# Antibody contacts on a HicB family protein

The target is a HicB family protein from Chloroherpeton thalassium, possibly a single domain of it. Its site combines a helical face, where acidic side chains surround hydrophobic ones, with neighboring strands and loops.

Target sequence: MIPSLFFNKTYIIMKLIIEKDGEGYLAKIEGHENLFAFAYSEKEAIIELKNVVEMIMDYHLEQINEERIIRNRLISTVEKYAVQV

Starting antibody Fv: VH: QVQLQESGPGLVKPSETLSLTCTVSGGLISRRYADWGWIRQPPGKGLEWIGSIDASGSTNYNPSLKSRVTISVDTSKNQFSLKMNSMTAADTAVYYCAREFTFYSGGSRFYAGNFLDYWGQGTLVTVSS VL: QSALTQPPSVSGAPGQRVAISCTGSSANTGRLGAVHWYQQLPRTAPKLLIYGASLRPSGVPDRFSGSQSGTSASLVITGLQPEDEADYFCQSYDYGSGVIVFGTGTKVTVL

Predicted complex (target, then binder):
């Protein structure tokens, strides 16, 4: 499941965790096991995590837009036949 | 909706070159985070990744096929293509084009860990004399 | 050829639960990335079913679920339906060879 970044809440608190991992750092968001990134500095690990989040969000937004297009076509088709009948 | 469609000859003679084109519609080949891939499946068998290309022309090939494969892209036509030289009967397969979407896995650096979310319907290529 | 190992077939009656394993090994030339799953209905192209080990794309029923621990992954189908009869392939990225690798495939039969 894509983490809670896709939940529409009035207020969402996302806790950033940075851990030493071997010779580098693991940046992650608490409670969202699919949102993490690794780099050899803390700053780079945070930047990579931002990139991971942006990529997942961009994919999710595409899926939402495709569902809206399909829904609009179905509604339009139903309305067309309802008017004809 | 992104749709992909393979086109090209279904019959190729041994030693000749296969040439296939994938036409992308409902989306742009220059889509951010997307690579464009070729996969094949011999009849009744499993899937084999051939290679991929991004919109800038950067390629990645299956090492077992690299010496005879060329993938190219034409962003103005929203198409990408596969050429495979020196075809043999062992290359008889259904050939698919697909969109690869970039996925970063945890505990790793940025890798081409793509999943294939849109596939063409496939085209059977038979290599026969 | 470096393929992920899957059982050749599994079967179940309608309404039952089936599970498909997908495993890599050190002989597969490296560590695996996240495992993705595809459904291939007879004479059709594969369709993305699960990505990122456990995420479902839009339109995939929640009776399909995935999990991964290291180089082992599993696809579970609960409430098995006749339309689930298909071939299922896992796929990952092999860091050692730098290529996309597919599993050997599993035929699911609905009895």
């Amino acid at each position: 499941m894509i983490p809670s970044l896709f939940f529409n809440k009035t207020y969402i608190i996302m806790k950033l965790i940075i851990e030493k991992d071997g010779e580098g750092y693991l940046a992650k968001i608490e409670g969202h096991e699919n949102l993490f990134a690794f780099a050899y500095s803390e700053k780079e690990a945070i930047i990579e995590l931002k990139n991971v989040v942006e990529m997942i969000m961009d994919y999710h937004l595409e899926q939402i837009n495709e569902e809206r297009i399909i829904r609009n076509r179905l509604i339009s088709t139903v309305e067309k036949y309802a008017v004809q009948v | 909706q992104v749709q992909l469609q393979e086109s090209g000859p279904g019959l190729v003679k041994p030693s000749e070159t296969l040439s296939l084109t994938c036409t992308v519609s409902g989306g742009l080949i220059s889509r951010r985070y997307a690579d464009w891939g070729w996969i094949r499946q011999p009849p009744g068998k499993g899937l084999e990744w051939i290679g991929s290309i991004d919109a800038s022309g950067s390629t990645n090939y299956n090492p077992s096929l690299k010496s005879r494969v060329t993938i190219s892209v034409d962003t103005s036509k929203n198409q990408f293509s596969l050429k495979m030289n020196s075809m043999t009967a062992a290359d008889t397969a259904v050939y698919y084009c697909a969109r690869e979407f970039t996925f970063y896995s945890g505990g790793s650096r940025f890798y081409a860990g793509n999943f294939l979310d849109y596939w063409g319907q496939g085209t059977l290529v038979t290599v026969s004399s | 050829q470096s393929a992920l190992t899957q059982p050749p077939s599994v079967s179940g009656a309608p309404g039952q639960r089936v599970a498909i394993s997908c495993t890599g090994s050190s002989a597969n030339t490296g560590r695996l990335g996240a495992v993705h799953w595809y459904q291939q209905l007879p004479r059709t192209a594969p369709k993305l079913l699960i990505y990122g080990a456990s995420l479902r794309p839009s339109g995939v029923p929640d009776r399909f679920s995935g999990s991964q621990s290291g180089t082992s992954a599993s696809l579970v189908i609960t409430g098995l339906q006749p339309e689930d009869e298909a071939d299922y392939f896992c796929q990952s990225y092999d860091y050692g060879s730098g290529v996309i690798v597919f599993g050997t495939g599993t035929k699911v039969t609905v009895l």

Structures and outcomes alike are computed, with nothing measured in a laboratory. Numbering is sequential along each chain and follows no antibody scheme. Binder residues are labeled heavy or light, and unlabeled residues are the target's. Each variant is compared with the parent sequence, the best design up to that point.

At the start, heavy Arg31 forms salt bridges with Asp58 and Glu62, and heavy Arg99 with Glu62. Heavy Phe101, heavy Phe115 and light Tyr51 gather around Tyr59.

## CDR-H3 and the light-chain loops

The first variant, heavy F103S with light L32Y, is computed to be favorable and becomes the parent sequence. Neither old side chain has a stable contact. Afterward, heavy Ser103 in CDR-H3 only grazes Met55, and light Tyr32 in CDR-L1 has no lasting partner. The pose shifts and heavy Tyr104 leaves Val52, but the contacts do not explain the gain.

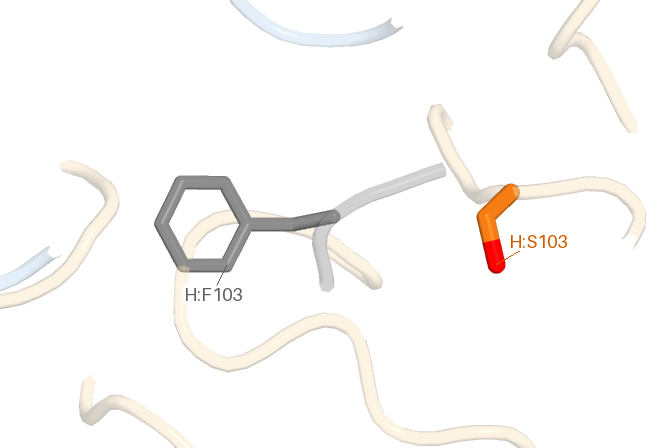
Heavy F103S, with the old binder overlaid on the new pose and no target residue near enough to draw; close-ups show old side chains in gray, new ones in orange and target residues in blue. Only one of the repeated predictions is pictured each time, with dashes for its possible hydrogen bonds; the description keeps to bonds found in a majority of the models.

Heavy R109Y/D117E with light S54R/L55V is predicted to bind far worse. In the parent sequence, heavy Asp117 hydrogen-bonds to Tyr59 but lies near the like-charged Glu62, while heavy Arg109 has no stable partner. In CDR-L2, light Leu55 rests against Asn34 and light Ser54 brushes it. The variant has no reliable pose, so repulsion from the longer glutamate and lost packing from the shorter valine are only possibilities.

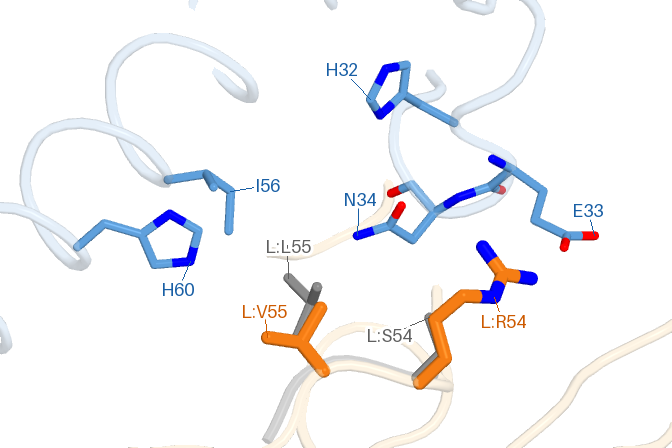
Light S54R/L55V overlaid on the earlier pose, near His32, Glu33 and Asn34.

Heavy Y111E/F115L with light R31L/Y32F is also strongly unfavorable in the computation. It removes heavy Tyr111 from Ala37 and heavy Phe115 from Met55 and Tyr59, whereas the two light residues had little contact to lose. No dependable pose emerges. Placing a carboxylate on a partly nonpolar surface near Glu48 may be costly, though four changes share the result.

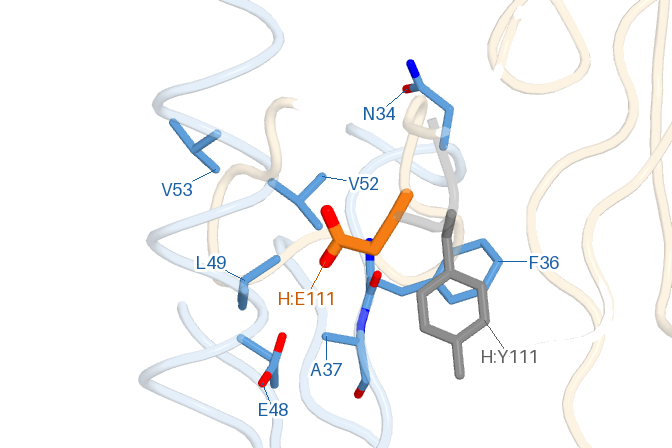
Heavy Y111E overlaid on the earlier pose, near Phe36, Ala37, Glu48 and Val52.

Heavy R31K/G113A with light R31S/S58M is inferior by the score, and its placement is uncertain. Methionine cannot reproduce the hydroxyl bond from light Ser58 to Glu67, and lysine may span Asp58 and Glu62 less readily than heavy Arg31 in CDR-H1. Heavy Gly113 had only skimmed Met55, as light Arg31 had Asp21 and Leu26.

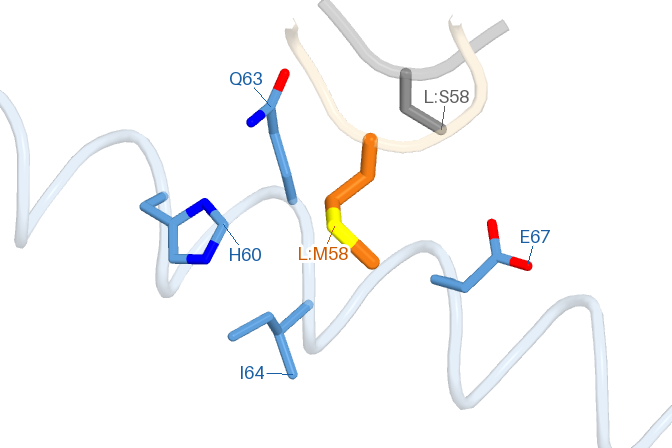
Light S58M beside His60, Gln63, Ile64 and Glu67.

Four CDR-H3 changes, heavy F101Y/F110N/Y111S/A112L, are expected to help and are carried forward. Heavy Tyr101 keeps the old ring's packing on Met55 and Tyr59 and adds hydrogen bonds to their backbone. Heavy Asn110, replacing an unengaged phenylalanine, lies against Ala37 and Val52 and bonds to Glu48. Heavy Ser111 gives up the tyrosine's contact with Ala37 but bonds to the backbone of Asn34 and Phe36, pairing main chain to main chain with the latter. Heavy Leu112 packs against Val52, Met55 and Ile56, where alanine hardly reached.

Elsewhere, heavy Ser103 gains a bond to Glu48, and heavy Arg32 takes over the Asp58 salt bridge from heavy Arg31. The loop appears to satisfy a polar strand edge while covering a hydrophobic patch, although no single change can be credited.

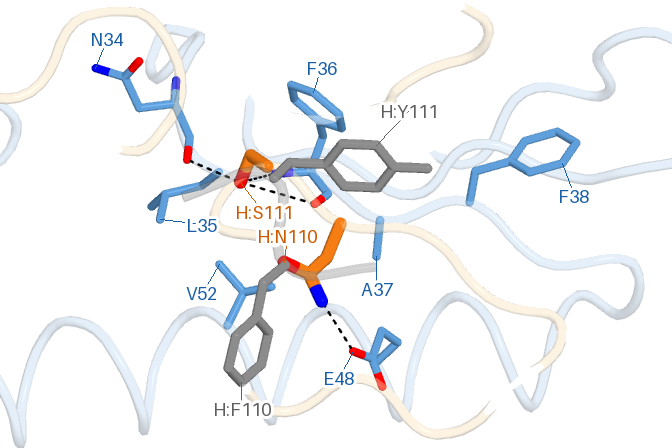
Heavy F110N/Y111S against the Asn34 to Phe38 stretch, with Glu48 and Val52.

## The strand edge and hydrophobic patch

For heavy S111L with light L55G, the prediction is much worse binding. Heavy Leu111 still touches Phe36, but all the serine's hydrogen bonds disappear, and light Gly55 loses the leucine's contact with Asn34. Heavy Arg32 also releases Asp58, which returns to heavy Arg31. A small hydroxyl side chain probably suits the exposed backbone better than a bulky hydrocarbon, though the light change may contribute.

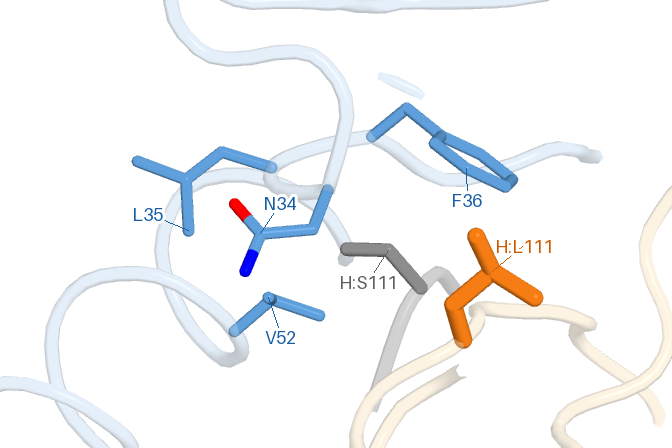
Heavy S111L beside Asn34, Leu35, Phe36 and Val52.

Heavy R31S/Y101L/L112A with light Y32L is expected to hurt severely and yields no trustworthy pose. In this parent sequence, light Tyr32 bonds to Asp21 and packs against Leu26, Phe36 and Phe38. The variant removes that ring, the heavy Arg31 charge facing Glu62, the heavy Tyr101 hydroxyl and the bulk of heavy Leu112. Their combined loss is a plausible cause.

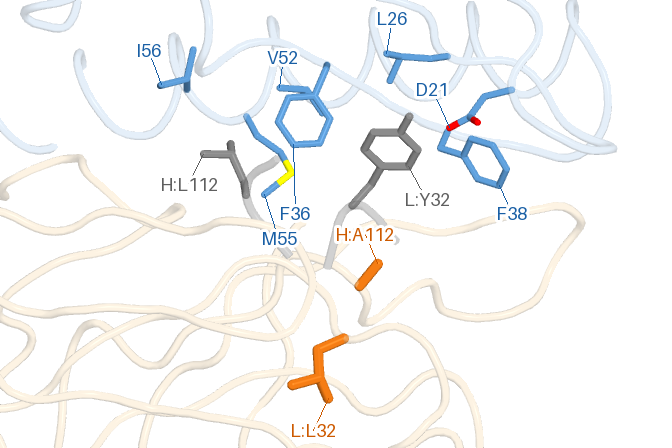
Light Y32L and heavy L112A overlaid on the earlier pose, near Asp21, Leu26, Phe36, Phe38, Val52, Met55 and Ile56.

Heavy S103F/N110Y/S111G with light G96S is computed to be unfavorable. Heavy Phe103 packs against Val52 and Met55, and heavy Tyr110 against Phe36, Ala37 and Phe38, but both bonds to Glu48 vanish. Heavy Gly111 keeps only a faint touch on Asn34 and Phe36, and light position 96, in CDR-L3, remains unengaged. The added aromatic packing apparently fails to repay the lost hydrogen bonds.

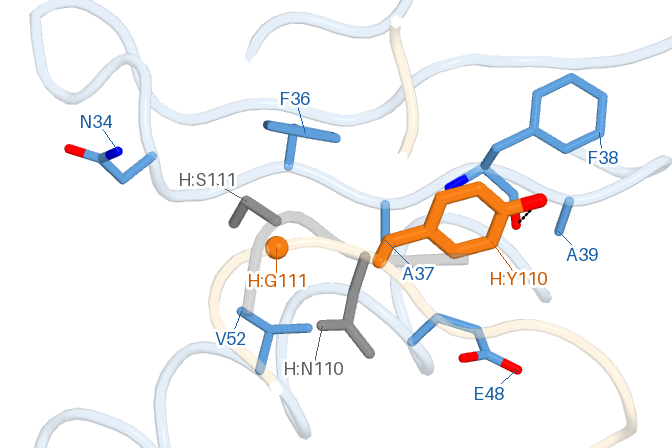
Heavy N110Y/S111G near Asn34, Phe36, Ala37, Phe38 and Glu48.

## CDR-H1 and the acidic helix face

Pairing heavy R31H with light Y32I is far inferior by the score. Heavy His31 makes a hydrogen bond to Glu62 in place of a salt bridge and loses the bond to the Asp58 backbone. Light Ile32 merely brushes Phe36, abandoning Asp21, Leu26 and Phe38. Heavy Arg32 also loses its salt bridge with Asp58. The loss of charge, of the tyrosine's reach, or of both could be responsible.

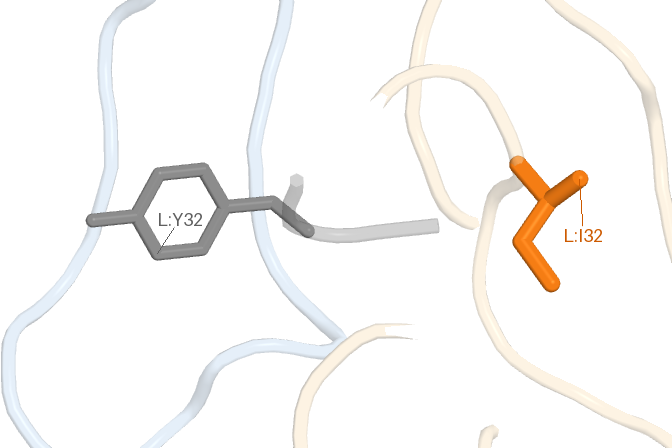
Light Y32I, with the old binder overlaid on the new pose and no target residue close enough to draw.

Heavy R31K/T102L is predicted to bind worse. Heavy Lys31 forms a salt bridge with Asp58 and only rests against Glu62, while heavy Arg32 loses Asp58. Heavy position 102 just grazes Met55 as either residue. Positive charge alone thus seems insufficient, perhaps because arginine's pairing with Glu62 leaves Asp58 free for its neighbor.

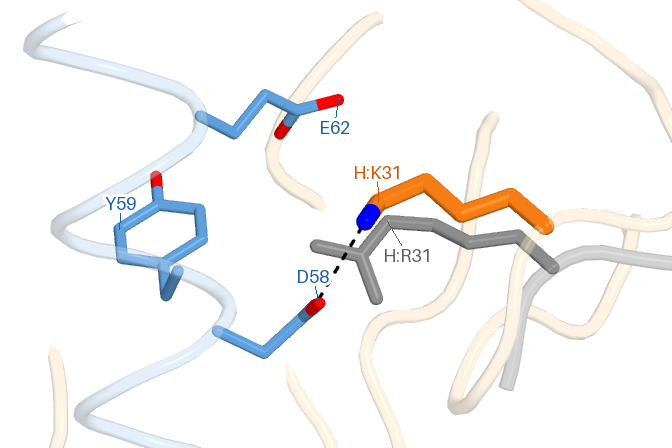
Heavy R31K beside Asp58, Tyr59 and Glu62.

The computation finds heavy Y33D/Y118H highly unfavorable and settles on no convincing pose. Heavy Tyr33 had bonded to Glu54 and packed against it and Met55, while heavy Tyr118, at the end of CDR-H3, had bonded to Glu66. Aspartate would remove a ring and bring negative charge toward Glu54 and Asp58, a likely mismatch, and histidine may fall short of Glu66.

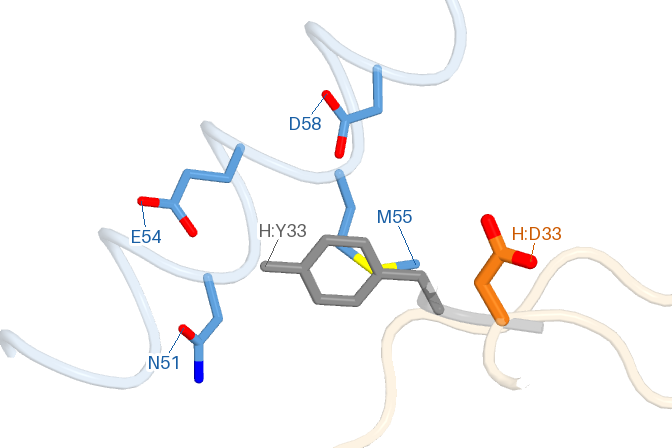
Heavy Y33D near Asn51, Glu54, Met55 and Asp58.

## Around Tyr59 and Phe38

Heavy S103A/R109T/F115Y/Y118M is expected to hurt greatly, again without a reliable pose. It deletes the hydroxyls through which heavy Ser103 and heavy Tyr118 reach Glu48 and Glu66, and adds one to heavy Phe115, which lies against Tyr59. Threonine's branching might also disturb the main-chain bond from heavy Arg109 to Phe38. These effects cannot be separated.

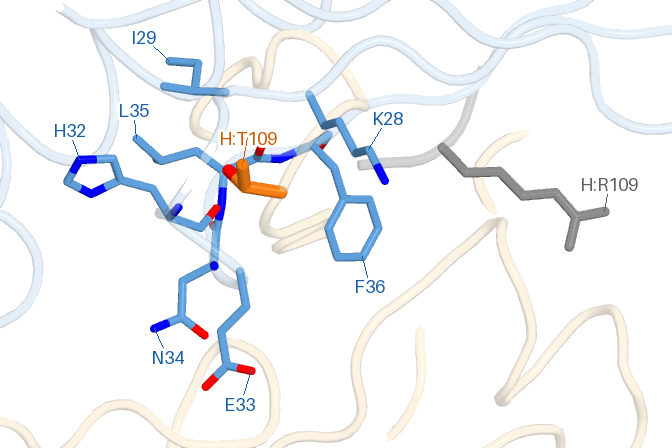
Heavy R109T overlaid on the earlier pose, near Glu33, Asn34, Leu35 and Phe36.

Heavy D117P with light G33T is superior by the score and becomes the parent sequence. Heavy Pro117 keeps the packing against Tyr59, giving up a hydrogen bond but removing the negative charge near Glu62. Light Thr33 just touches Phe36, where glycine had no stable contact. Heavy Tyr33 gains Asn51, while heavy Tyr118 loses its bond to Glu66. Relief of repulsion is a reasonable inference, consistent with the earlier glutamate variant, but the proline is not tested alone.

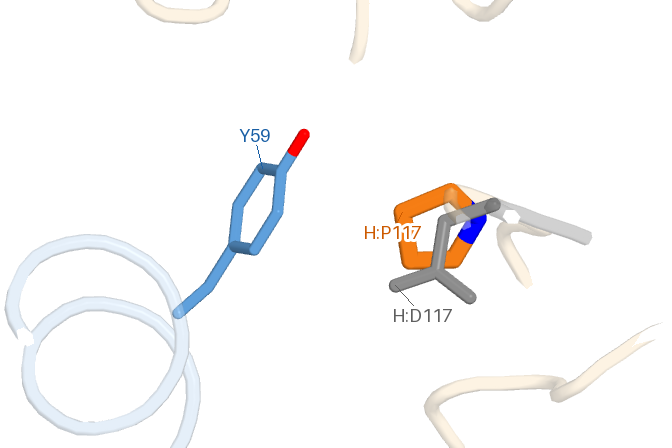
Heavy D117P against Tyr59.

Heavy S108N with light Y32W is predicted to bind far worse. Heavy Asn108 packs against Ala39 and Glu48, more contact than serine's faint touch on Glu48. Light Trp32, however, loses Asp21, Leu26 and Phe38, and heavy Tyr101 loses its bond to the Tyr59 backbone. The larger ring, lacking a hydroxyl, seems unable to stand in for tyrosine.

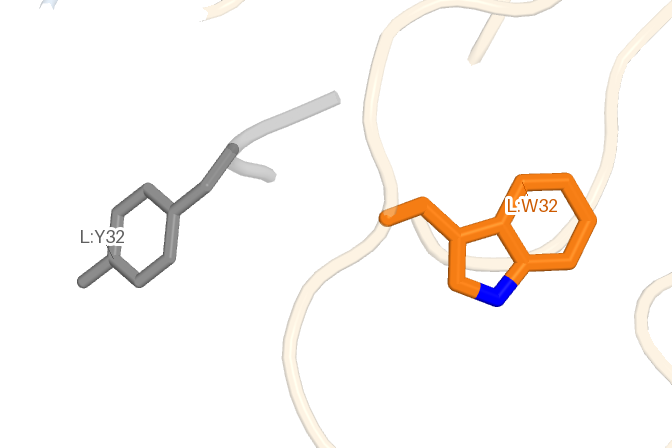
Light Y32W, with the old binder overlaid on the new pose and no target residue within drawing range.

Heavy R109Y/F115M is computed to be about neutral, so the parent sequence stays. Heavy Tyr109 preserves arginine's packing and main-chain bond with Phe38, and heavy Met115 packs against Tyr59 as phenylalanine did. The first contact evidently needs no charge, and the second no ring.

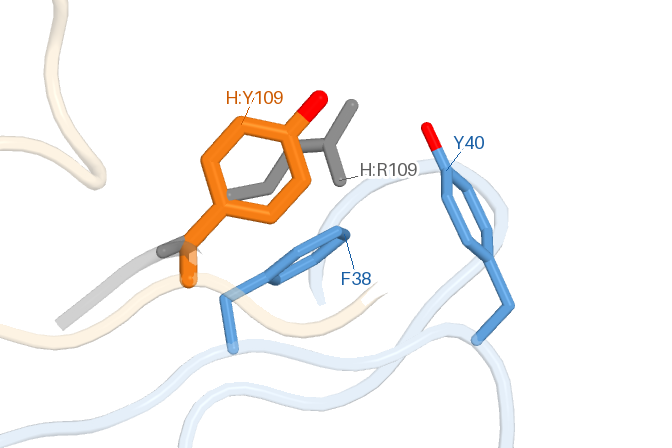
Heavy R109Y beside Phe38 and Tyr40.

## What the target asks of a binder

The best design carries heavy F101Y/F103S/F110N/Y111S/A112L/D117P and light L32Y/G33T. It is far superior to the start by the score, although its modeled interface is only moderately confident.

Final sequence: VH: QVQLQESGPGLVKPSETLSLTCTVSGGLISRRYADWGWIRQPPGKGLEWIGSIDASGSTNYNPSLKSRVTISVDTSKNQFSLKMNSMTAADTAVYYCAREYTSYSGGSRNSLGNFLPYWGQGTLVTVSS VL: QSALTQPPSVSGAPGQRVAISCTGSSANTGRYTAVHWYQQLPRTAPKLLIYGASLRPSGVPDRFSGSQSGTSASLVITGLQPEDEADYFCQSYDYGSGVIVFGTGTKVTVL

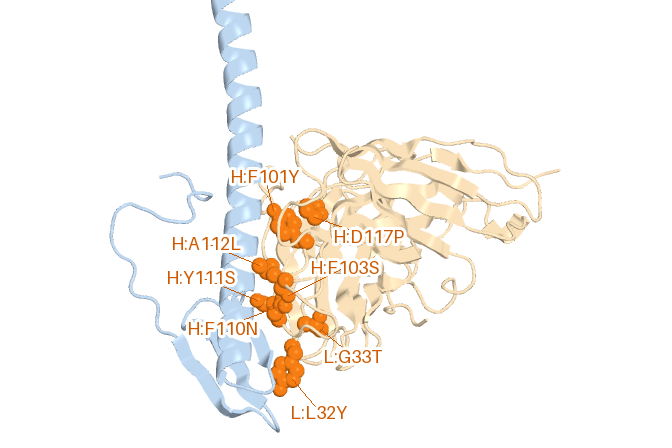
The final complex, with the target pale blue, the binder pale orange and side chains that differ from the start as orange spheres.

On the acidic helix face, the predictions favor arginines at heavy 31, 32 and 99 to pair with Glu54, Asp58 and Glu62. They favor tyrosines at heavy 33 and 101, which combine hydrogen bonding with packing on Met55. Leucine at heavy 112 covers Met55 and Ile56, while proline at heavy 117 and phenylalanine or methionine at heavy 115 suit Tyr59.

Near Glu48 and the strand edge, the predictions favor small polar residues: serine at heavy 103 and 111, and asparagine at heavy 110. Heavy 109 accepts arginine or tyrosine against Phe38. Light 32 fares best as tyrosine, bonding to Asp21 while covering Leu26 and Phe38.

Because changes always come in groups, these preferences remain inferences. The predictions argue against acidic side chains facing the target's carboxylates, against replacing heavy Arg31 or light Tyr32, and against trading the hydrogen bonds of CDR-H3 for hydrophobic bulk.